# Mutating a nanobody against a Thermosporothrix CYTH domain

A lysine on one of the target's β-strands stood out at this site, its long, positively charged side chain surrounded by acidic, polar and hydrophobic groups from the starting nanobody. The target was a CYTH domain-containing protein from Thermosporothrix. All structures were computer models, and their effects on binding were predicted rather than measured.

Target sequence: MIEVEYKGRLTPEMLNTVHYKLQTSSAPKTIQNTDIYYDTANWDLLRQAVFVRIRNQHVLEFKFNEHKDRSHIQSTEHTFFLADMNASWNNLFTSFLPDWQPASTIEEAIARNALSPLATIRNTRQIYTYQAMKISIDHVEELGDFLEIEIQCESTAELPLAHQRISSFLEDLPFQRLKVGYVELWLQKFNHKAYEVGHYQ

Starting nanobody: EVQLQASGGGLVQAGGSLRLSCAASRSISGLFEMGWYRQAPGKQRELVASIRFDGIKNYPDSVKGRFAISRDNAENTVYLQMNSLKPEDTAVYYCNTLTWDDREFWGQGTQVTVSS

In silico complex, binder last:
Amino acid sequence: MIEVEYKGRLTPEMLNTVHYKLQTSSAPKTIQNTDIYYDTANWDLLRQAVFVRIRNQHVLEFKFNEHKDRSHIQSTEHTFFLADMNASWNNLFTSFLPDWQPASTIEEAIARNALSPLATIRNTRQIYTYQAMKISIDHVEELGDFLEIEIQCESTAELPLAHQRISSFLEDLPFQRLKVGYVELWLQKFNHKAYEVGHYQ
Amino acid sequence: EVQLQASGGGLVQAGGSLRLSCAASRSISGLFEMGWYRQAPGKQRELVASIRFDGIKNYPDSVKGRFAISRDNAENTVYLQMNSLKPEDTAVYYCNTLTWDDREFWGQGTQVTVSS
Repeated sequence: MIEVEYKGRLTPEMLNTVHYKLQTSSAPKTIQNTDIYYDTANWDLLRQAVFVRIRNQHVLEFKFNEHKDRSHIQSTEHTFFLADMNASWNNLFTSFLPDWQPASTIEEAIARNALSPLATIRNTRQIYTYQAMKISIDHVEELGDFLEIEIQCESTAELPLAHQRISSFLEDLPFQRLKVGYVELWLQKFNHKAYEVGHYQ
Repeated sequence: EVQLQASGGGLVQAGGSLRLSCAASRSISGLFEMGWYRQAPGKQRELVASIRFDGIKNYPDSVKGRFAISRDNAENTVYLQMNSLKPEDTAVYYCNTLTWDDREFWGQGTQVTVSS
């Protein structure tokens, strides 16, 4: 599955237009996510463009970029559900942190390896499904309001149509596409030294 | 991708009980929320019961005290126990899930008919 995602800031005027476009959709689901990102004191994960978060004390996620070839970068995500009591996430930590000390729980692993919170992102998300698009209206504490639209594709052959469909939805909006996530925006605002060591291109 | 299979509907007399089942194609411990909705002819689909990953349950006042949602993680199944059924409970019942990547999936409906 290949994800096509557009993300941008949402002004009040854009919100009115988006609500009009969604007036025939099903009522949205509203969720609240608290994402705590973790790193070492030296930002060893951030220096490798690796982002590790725990969402709602339940889901551990690794996100990092991989090169498929010299001209193509692909974002990779690995998800672990902490309720499964499966510590296979140790292997992924070891891949990025050679001195990693394995543990049976994530709490023990954080303490044993001296991980600490890098950023905390609190997001209230309204989720719509509209014409095969997942459309999210986000209120992110300390950062403002955002619109995310995504389509999942089975192959690269579907990418042009996915881009066209999203562009059609955005046609009458002054939408400026963001190329960074909320954690990068948070670091830009609240931890400039950490922001400077990250890879944002 | 989550596939949901709802079953257990049927015809029942008022005051009777039914138990609906919703089997998921993957582990339900990896789902944010599972729930049941219903839709009567000419009405909007409405929530009947939901259960979150942390066990928090939600019911509208119209069914509170009569309906109970539960889950069996070993069987990847969510149940809706419906007691003290009324003719107003007649509807197509749908199970649904919300994943941790904020995707919603719906099962096919199962008809519940409550005769007076």

Residues are numbered sequentially along each chain, without an antibody numbering scheme. The lysine was target K29, met by binder E33, N96, L98 and E104. The binder's CDR1 also touched target I31 and D84, CDR2 touched H58, and CDR3 stretched from target F81 to R125 and E150. Each variant was compared with the parent sequence, the best design up to that point.

## S29P, F32W, N96Q and L98Q

Together, S29P, F32W, N96Q and L98Q greatly weakened predicted affinity. In the parent sequence, binder S29 hydrogen-bonded to target D84, binder F32 lay against target I31, and binder N96 and L98 met target K29. The variant could not be placed reliably, and no single mutation could be blamed.

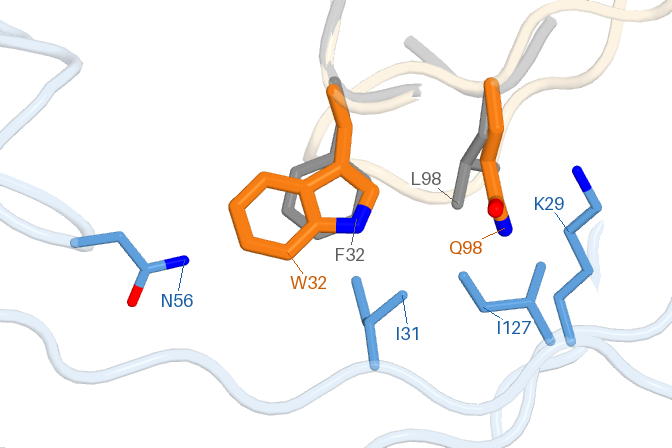
F32W and L98Q overlaid on the parent's pose near target K29 and I31, with old side chains gray, new ones orange and target residues blue. The close-ups each come from a single predicted structure, whose polar contacts are dashed; a bond that most other predictions lack is treated as absent in the text.

## S29Y

With the parent sequence as the baseline, S29Y lowered predicted affinity. The small CDR1 serine had hydrogen-bonded to target D84, in a helix. Tyrosine carries its hydroxyl much farther out and may not have suited the loop as it stood, but the pose was too uncertain to tell.

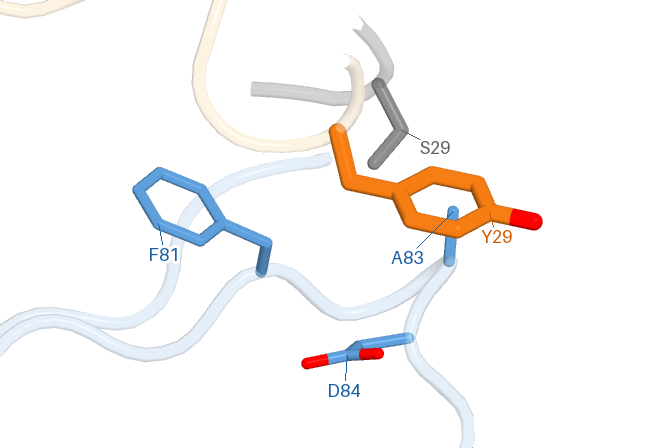
S29Y beside target F81, A83 and D84.

## D101K

Introduced into the binder, D101K improved predicted affinity. The CDR3 aspartate had made only a backbone hydrogen bond to target K134. Lysine kept that bond and added a salt bridge to target E77, while binder L98 gained contact with target I127. A long, positive side chain probably suited the nearby acidic groups better. D101K entered the parent sequence.

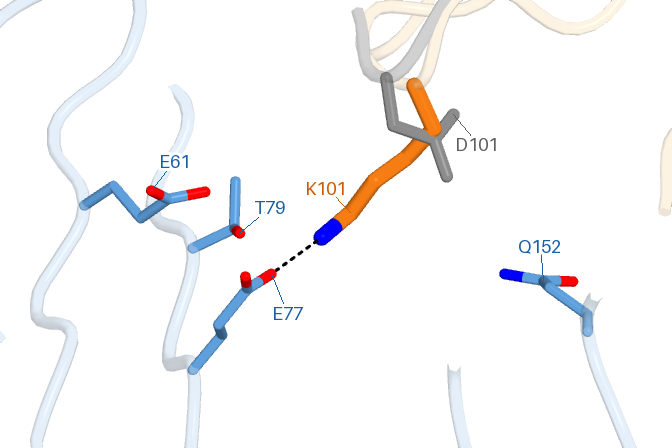
D101K with target E61, E77 and T79.

## D102Y

In the models, D102Y seemed binding-neutral. Binder D102 had formed a salt bridge with target R125 and rested against I127 and K134. Tyrosine instead packed against target I31, R125 and I127 and hydrogen-bonded to N33 and R55. These additions may have offset the loss of the salt bridge and of some neighboring contacts with target K29 and I127. The aspartate stayed.

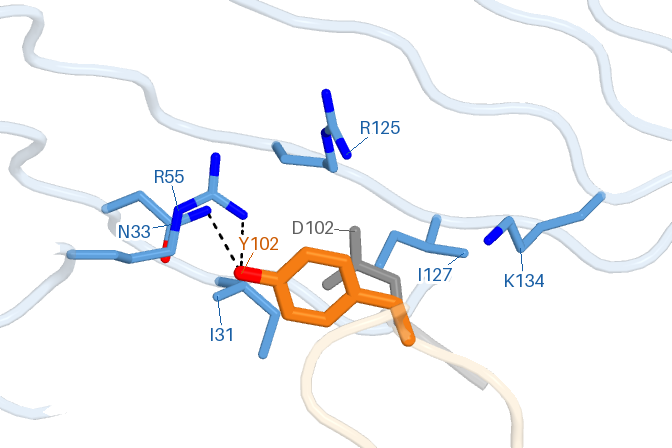
D102Y among target I31, N33, R55, R125 and I127.

## D102T

In terms of predicted binding, D102T was a large step backward. Threonine touched target I31 and I127 and hydrogen-bonded to K134, but the salt bridge to R125 was gone. Binder E33 and N96 also lost their bonds to target K29. Threonine apparently gave up the charge without having tyrosine's reach to compensate.

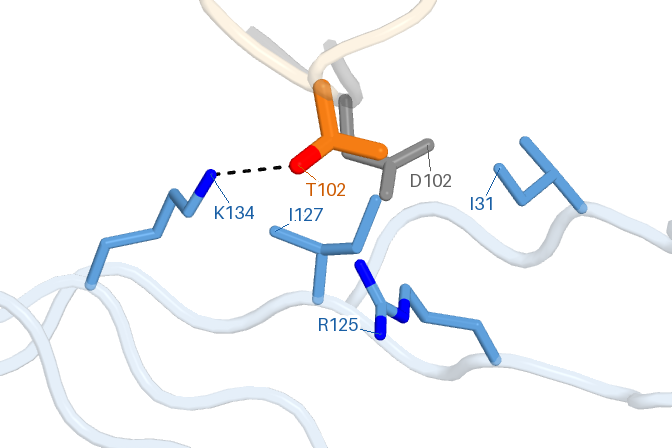
D102T near target I31, R125, I127 and K134.

## E33Y, F53V, K101Q and D102M

The combination of E33Y, F53V, K101Q and D102M sharply weakened predicted affinity. It removed the binder charges that had paired with target K29, E77 and R125, along with the CDR2 ring that lay against target H58. No dependable pose emerged, and the individual effects could not be separated.

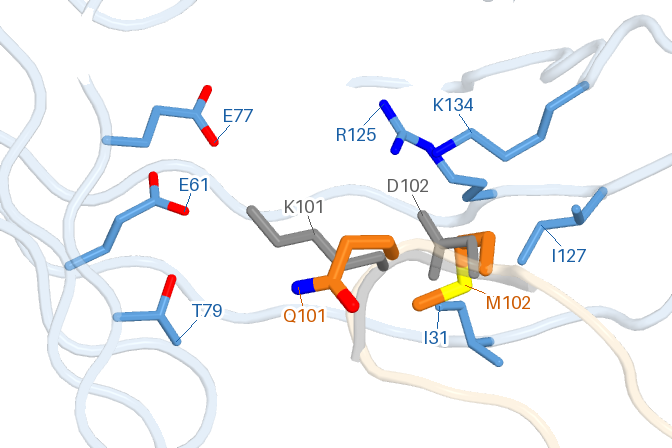
K101Q and D102M overlaid on the parent's pose near target E77, R125 and I127.

## R103S

Relative to the parent sequence, R103S lowered predicted affinity substantially. This CDR3 arginine had formed a salt bridge with target E150 and a hydrogen bond with Q152. Short, neutral serine could hardly replace those interactions, although the variant gave no reliable structure to confirm that this was the cause.

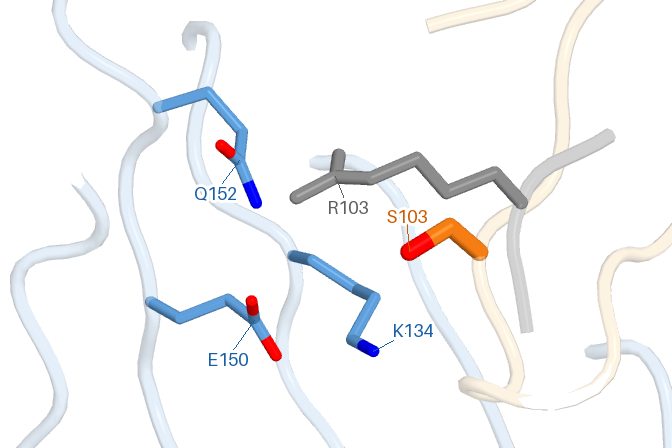
R103S near target K134, E150 and Q152.

## S29N, F53I, N96L and W100V

With S29N, F53I, N96L and W100V introduced, predicted affinity was severely compromised. The original binder residues had hydrogen-bonded to target D84 and K29 and packed around H58, with W100 also covering target R55, N56, V59 and F81. Losing that broad ring was a plausible cause, but the mutations came together and the pose was unresolved.

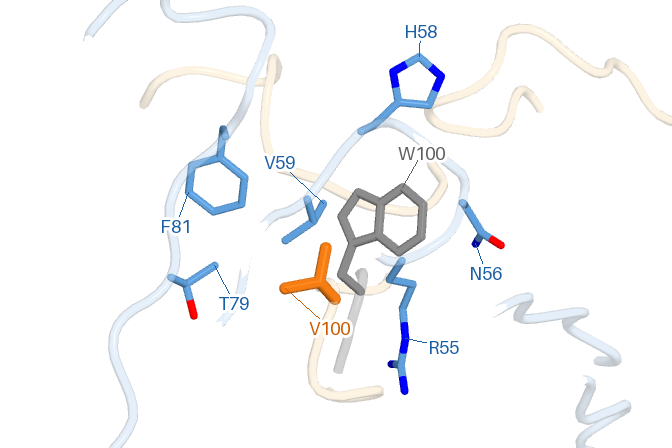
W100V against target R55, N56, H58, V59 and F81.

## W100F

W100F seemed to hurt computed binding badly. Phenylalanine still lay against target H58, V59 and F81, but no longer reached R55 or N56. Even an aromatic replacement fell short, suggesting that this patch needed the full span of tryptophan's fused rings.

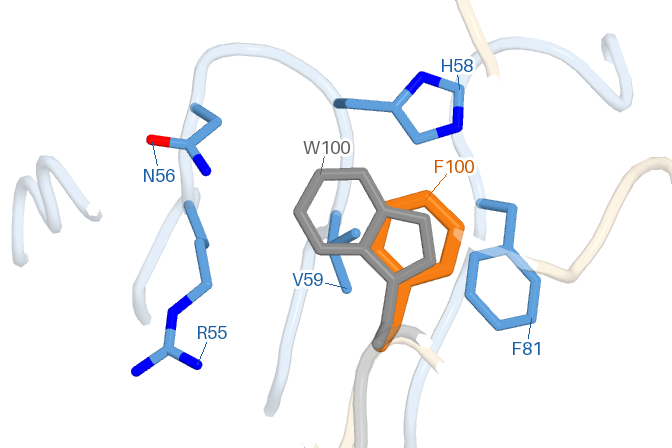
W100F with target R55, N56, H58, V59 and F81.

## W100L

For predicted binding, W100L was a major step back from the parent sequence. Leucine is hydrophobic, but lacks the flat face that binder W100 had spread from target R55 to F81. The complex could not be modelled with confidence, consistent with a need for size and shape as well as hydrophobicity.

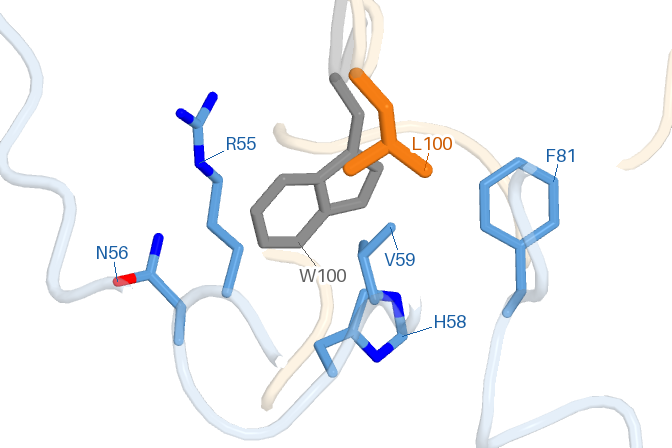
W100L near target H58, V59 and F81.

## F32Y

F32Y improved predicted affinity for the target. The CDR1 ring stayed against target I31, and its new hydroxyl offered a likely explanation, since the residue now hydrogen-bonded to the backbone of target Q32. CDR3 contacts also shifted, with binder L98 and D102 gaining contact with target I31. F32Y joined D101K in the parent sequence.

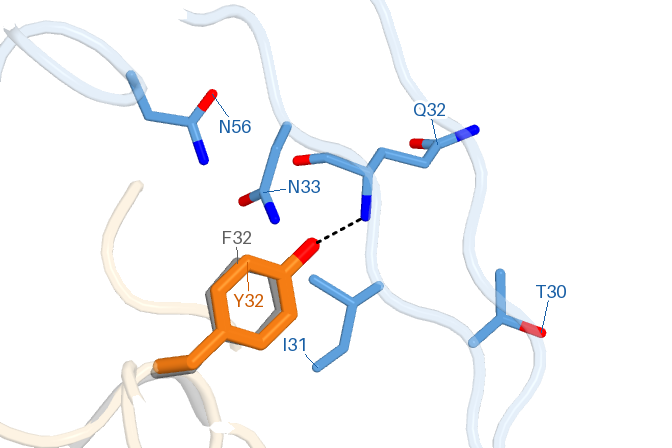
F32Y beside target I31 and Q32.

## G30M

Against the updated parent sequence, G30M kept predicted affinity about at baseline. The CDR1 glycine had only grazed target F81, whereas methionine packed against F81 and D84. However, binder S29 lost its hydrogen bond to target D84, which may have cancelled the gain. G30M was not kept.

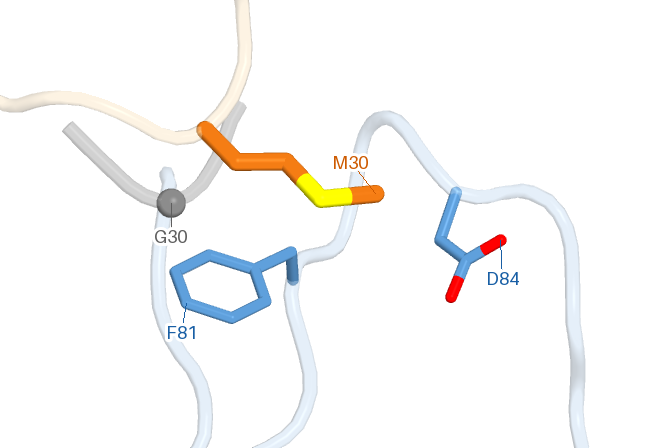
G30M with target F81 and D84.

## Y32E, D102R, R103T and E104G

Introduced together, Y32E, D102R, R103T and E104G left predicted affinity heavily compromised. They removed the ring over target I31, put a positive charge where the binder had paired with target R125, and deleted a salt bridge to target K29. Binder R103 had been making little contact by then. With no trustworthy pose, the loss could not be apportioned.

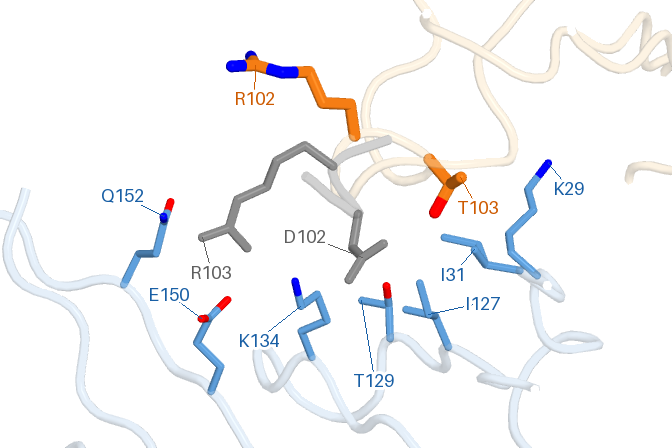
D102R and R103T overlaid on the parent's pose near target I127, K134 and E150.

## R103Y

R103Y appeared to hurt modelled binding severely. In this parent sequence the arginine only brushed target K134 and Q152, and the variant had no reliable pose, so the contacts did not explain the result. Since serine had also fared badly, arginine may have contributed through its charge or the shape of CDR3.

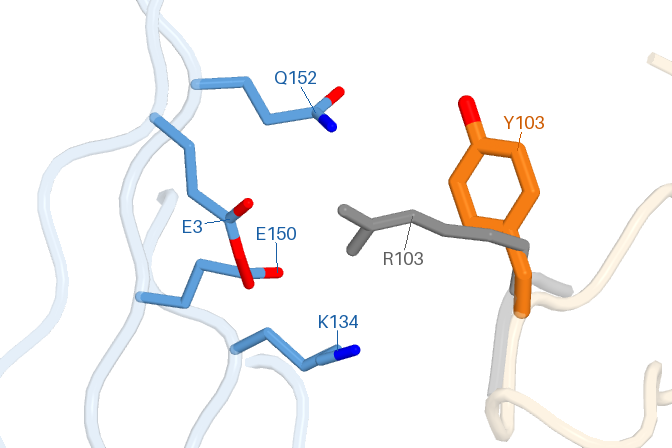
R103Y overlaid on the parent's pose near target K134, E150 and Q152.

## S29Y, G30L, L31F and D102E

In predicted binding, the set S29Y, G30L, L31F and D102E was an improvement over the parent sequence. Binder Y29 hydrogen-bonded to target D84, as serine had, and also packed against F81, A83 and D84. Binder L30 reached target F81, while position 31 of the binder still made no lasting contact. The longer acid, binder E102, formed salt bridges with both target R125 and K134. Binder K101 gave up its salt bridges to target E61 and E77 and lay against T79.

S29Y alone had been unfavorable in an earlier parent, so its effect probably depended on its surroundings. No mutation could be credited individually, and all four were carried forward.

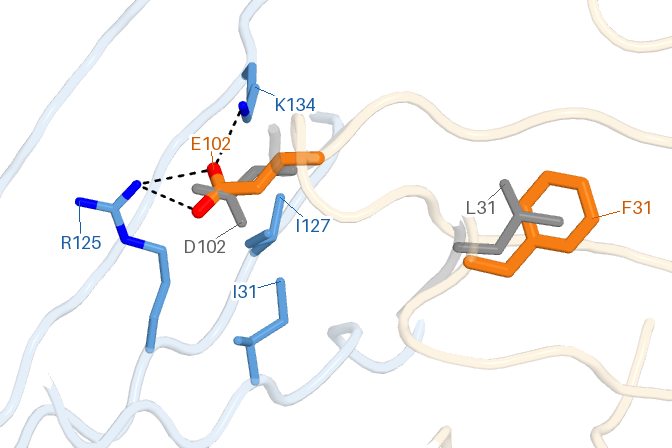
D102E and L31F, shown with target I31, R125, I127 and K134.

## N96L

N96L left predicted affinity essentially as it was. Binder N96 in CDR3 and Y37 in the framework both exchanged hydrogen bonds to target K29 for packing against it. Lysine offers a hydrocarbon stem as well as a charged tip, which may explain the even trade. Asparagine was retained.

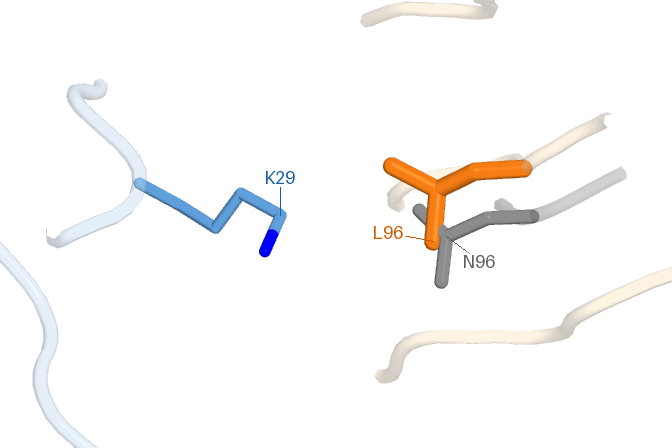
N96L beside target K29.

## E104D

Compared with the parent sequence, E104D held predicted affinity near baseline. The shorter CDR3 acid preserved both the packing and the salt bridge with target K29, so either length apparently served. Glutamate remained.

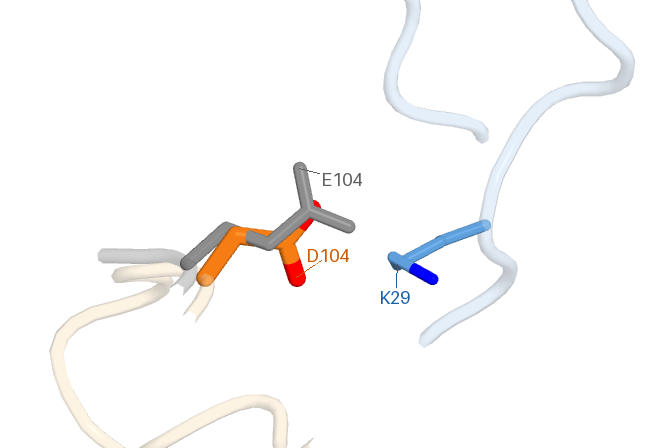
E104D beside target K29.

## Y32E

Introduced alone, Y32E greatly compromised predicted affinity. Glutamate still touched target I31 but lost the hydrogen bond to the backbone of target Q32. Binder R52, L98 and W100 lost contacts with target Q32, I31 and R55, respectively, and a salt bridge gained between binder E33 and target K29 did not compensate. The ring had probably supported its neighbors as well as covering a hydrophobic side chain. Tyrosine stayed.

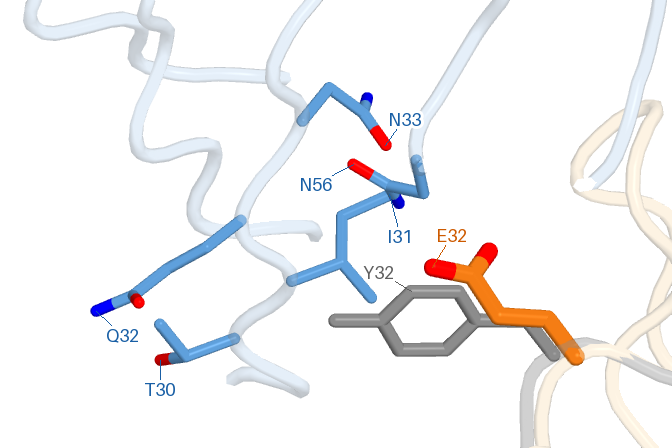
Y32E with target I31 and Q32.

## The resulting design and the target's preferences

The best design carried S29Y, G30L, L31F, F32Y, D101K and D102E. Its interface was modelled with confidence, and it was predicted to bind far better than the starting nanobody.

Final sequence: EVQLQASGGGLVQAGGSLRLSCAASRSIYLFYEMGWYRQAPGKQRELVASIRFDGIKNYPDSVKGRFAISRDNAENTVYLQMNSLKPEDTAVYYCNTLTWKEREFWGQGTQVTVSS

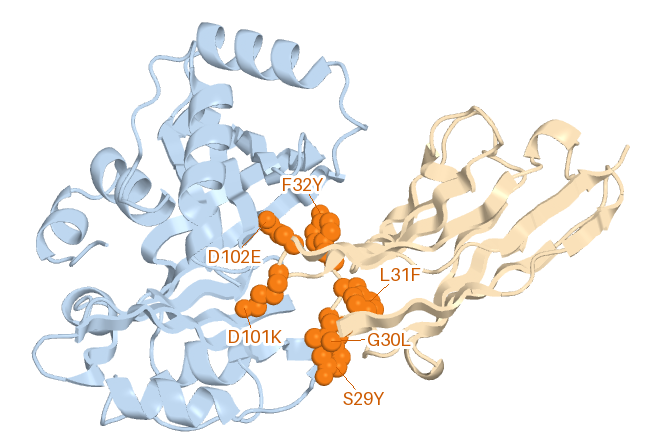
The final complex, with the target pale blue, the binder pale orange and side chains that differ from the start as orange spheres.

The predictions favored tryptophan at binder position 100, spanning target R55 to F81, and tyrosine at binder position 32, covering target I31 and bonding to the neighboring backbone. Lysine was preferred to aspartate at binder 101, although its salt bridges did not persist. Binder 102 suited an acid facing target R125, with tyrosine a comparable alternative. Bulkier residues at binder 29 and 30, beside target F81, were favored only as part of a combined change.

Around target K29, the models accepted either acid at binder 104 and either asparagine or leucine at binder 96. They argued against shrinking binder W100, placing glutamate at 32 or threonine at 102, and replacing R103, even when that arginine showed little direct contact.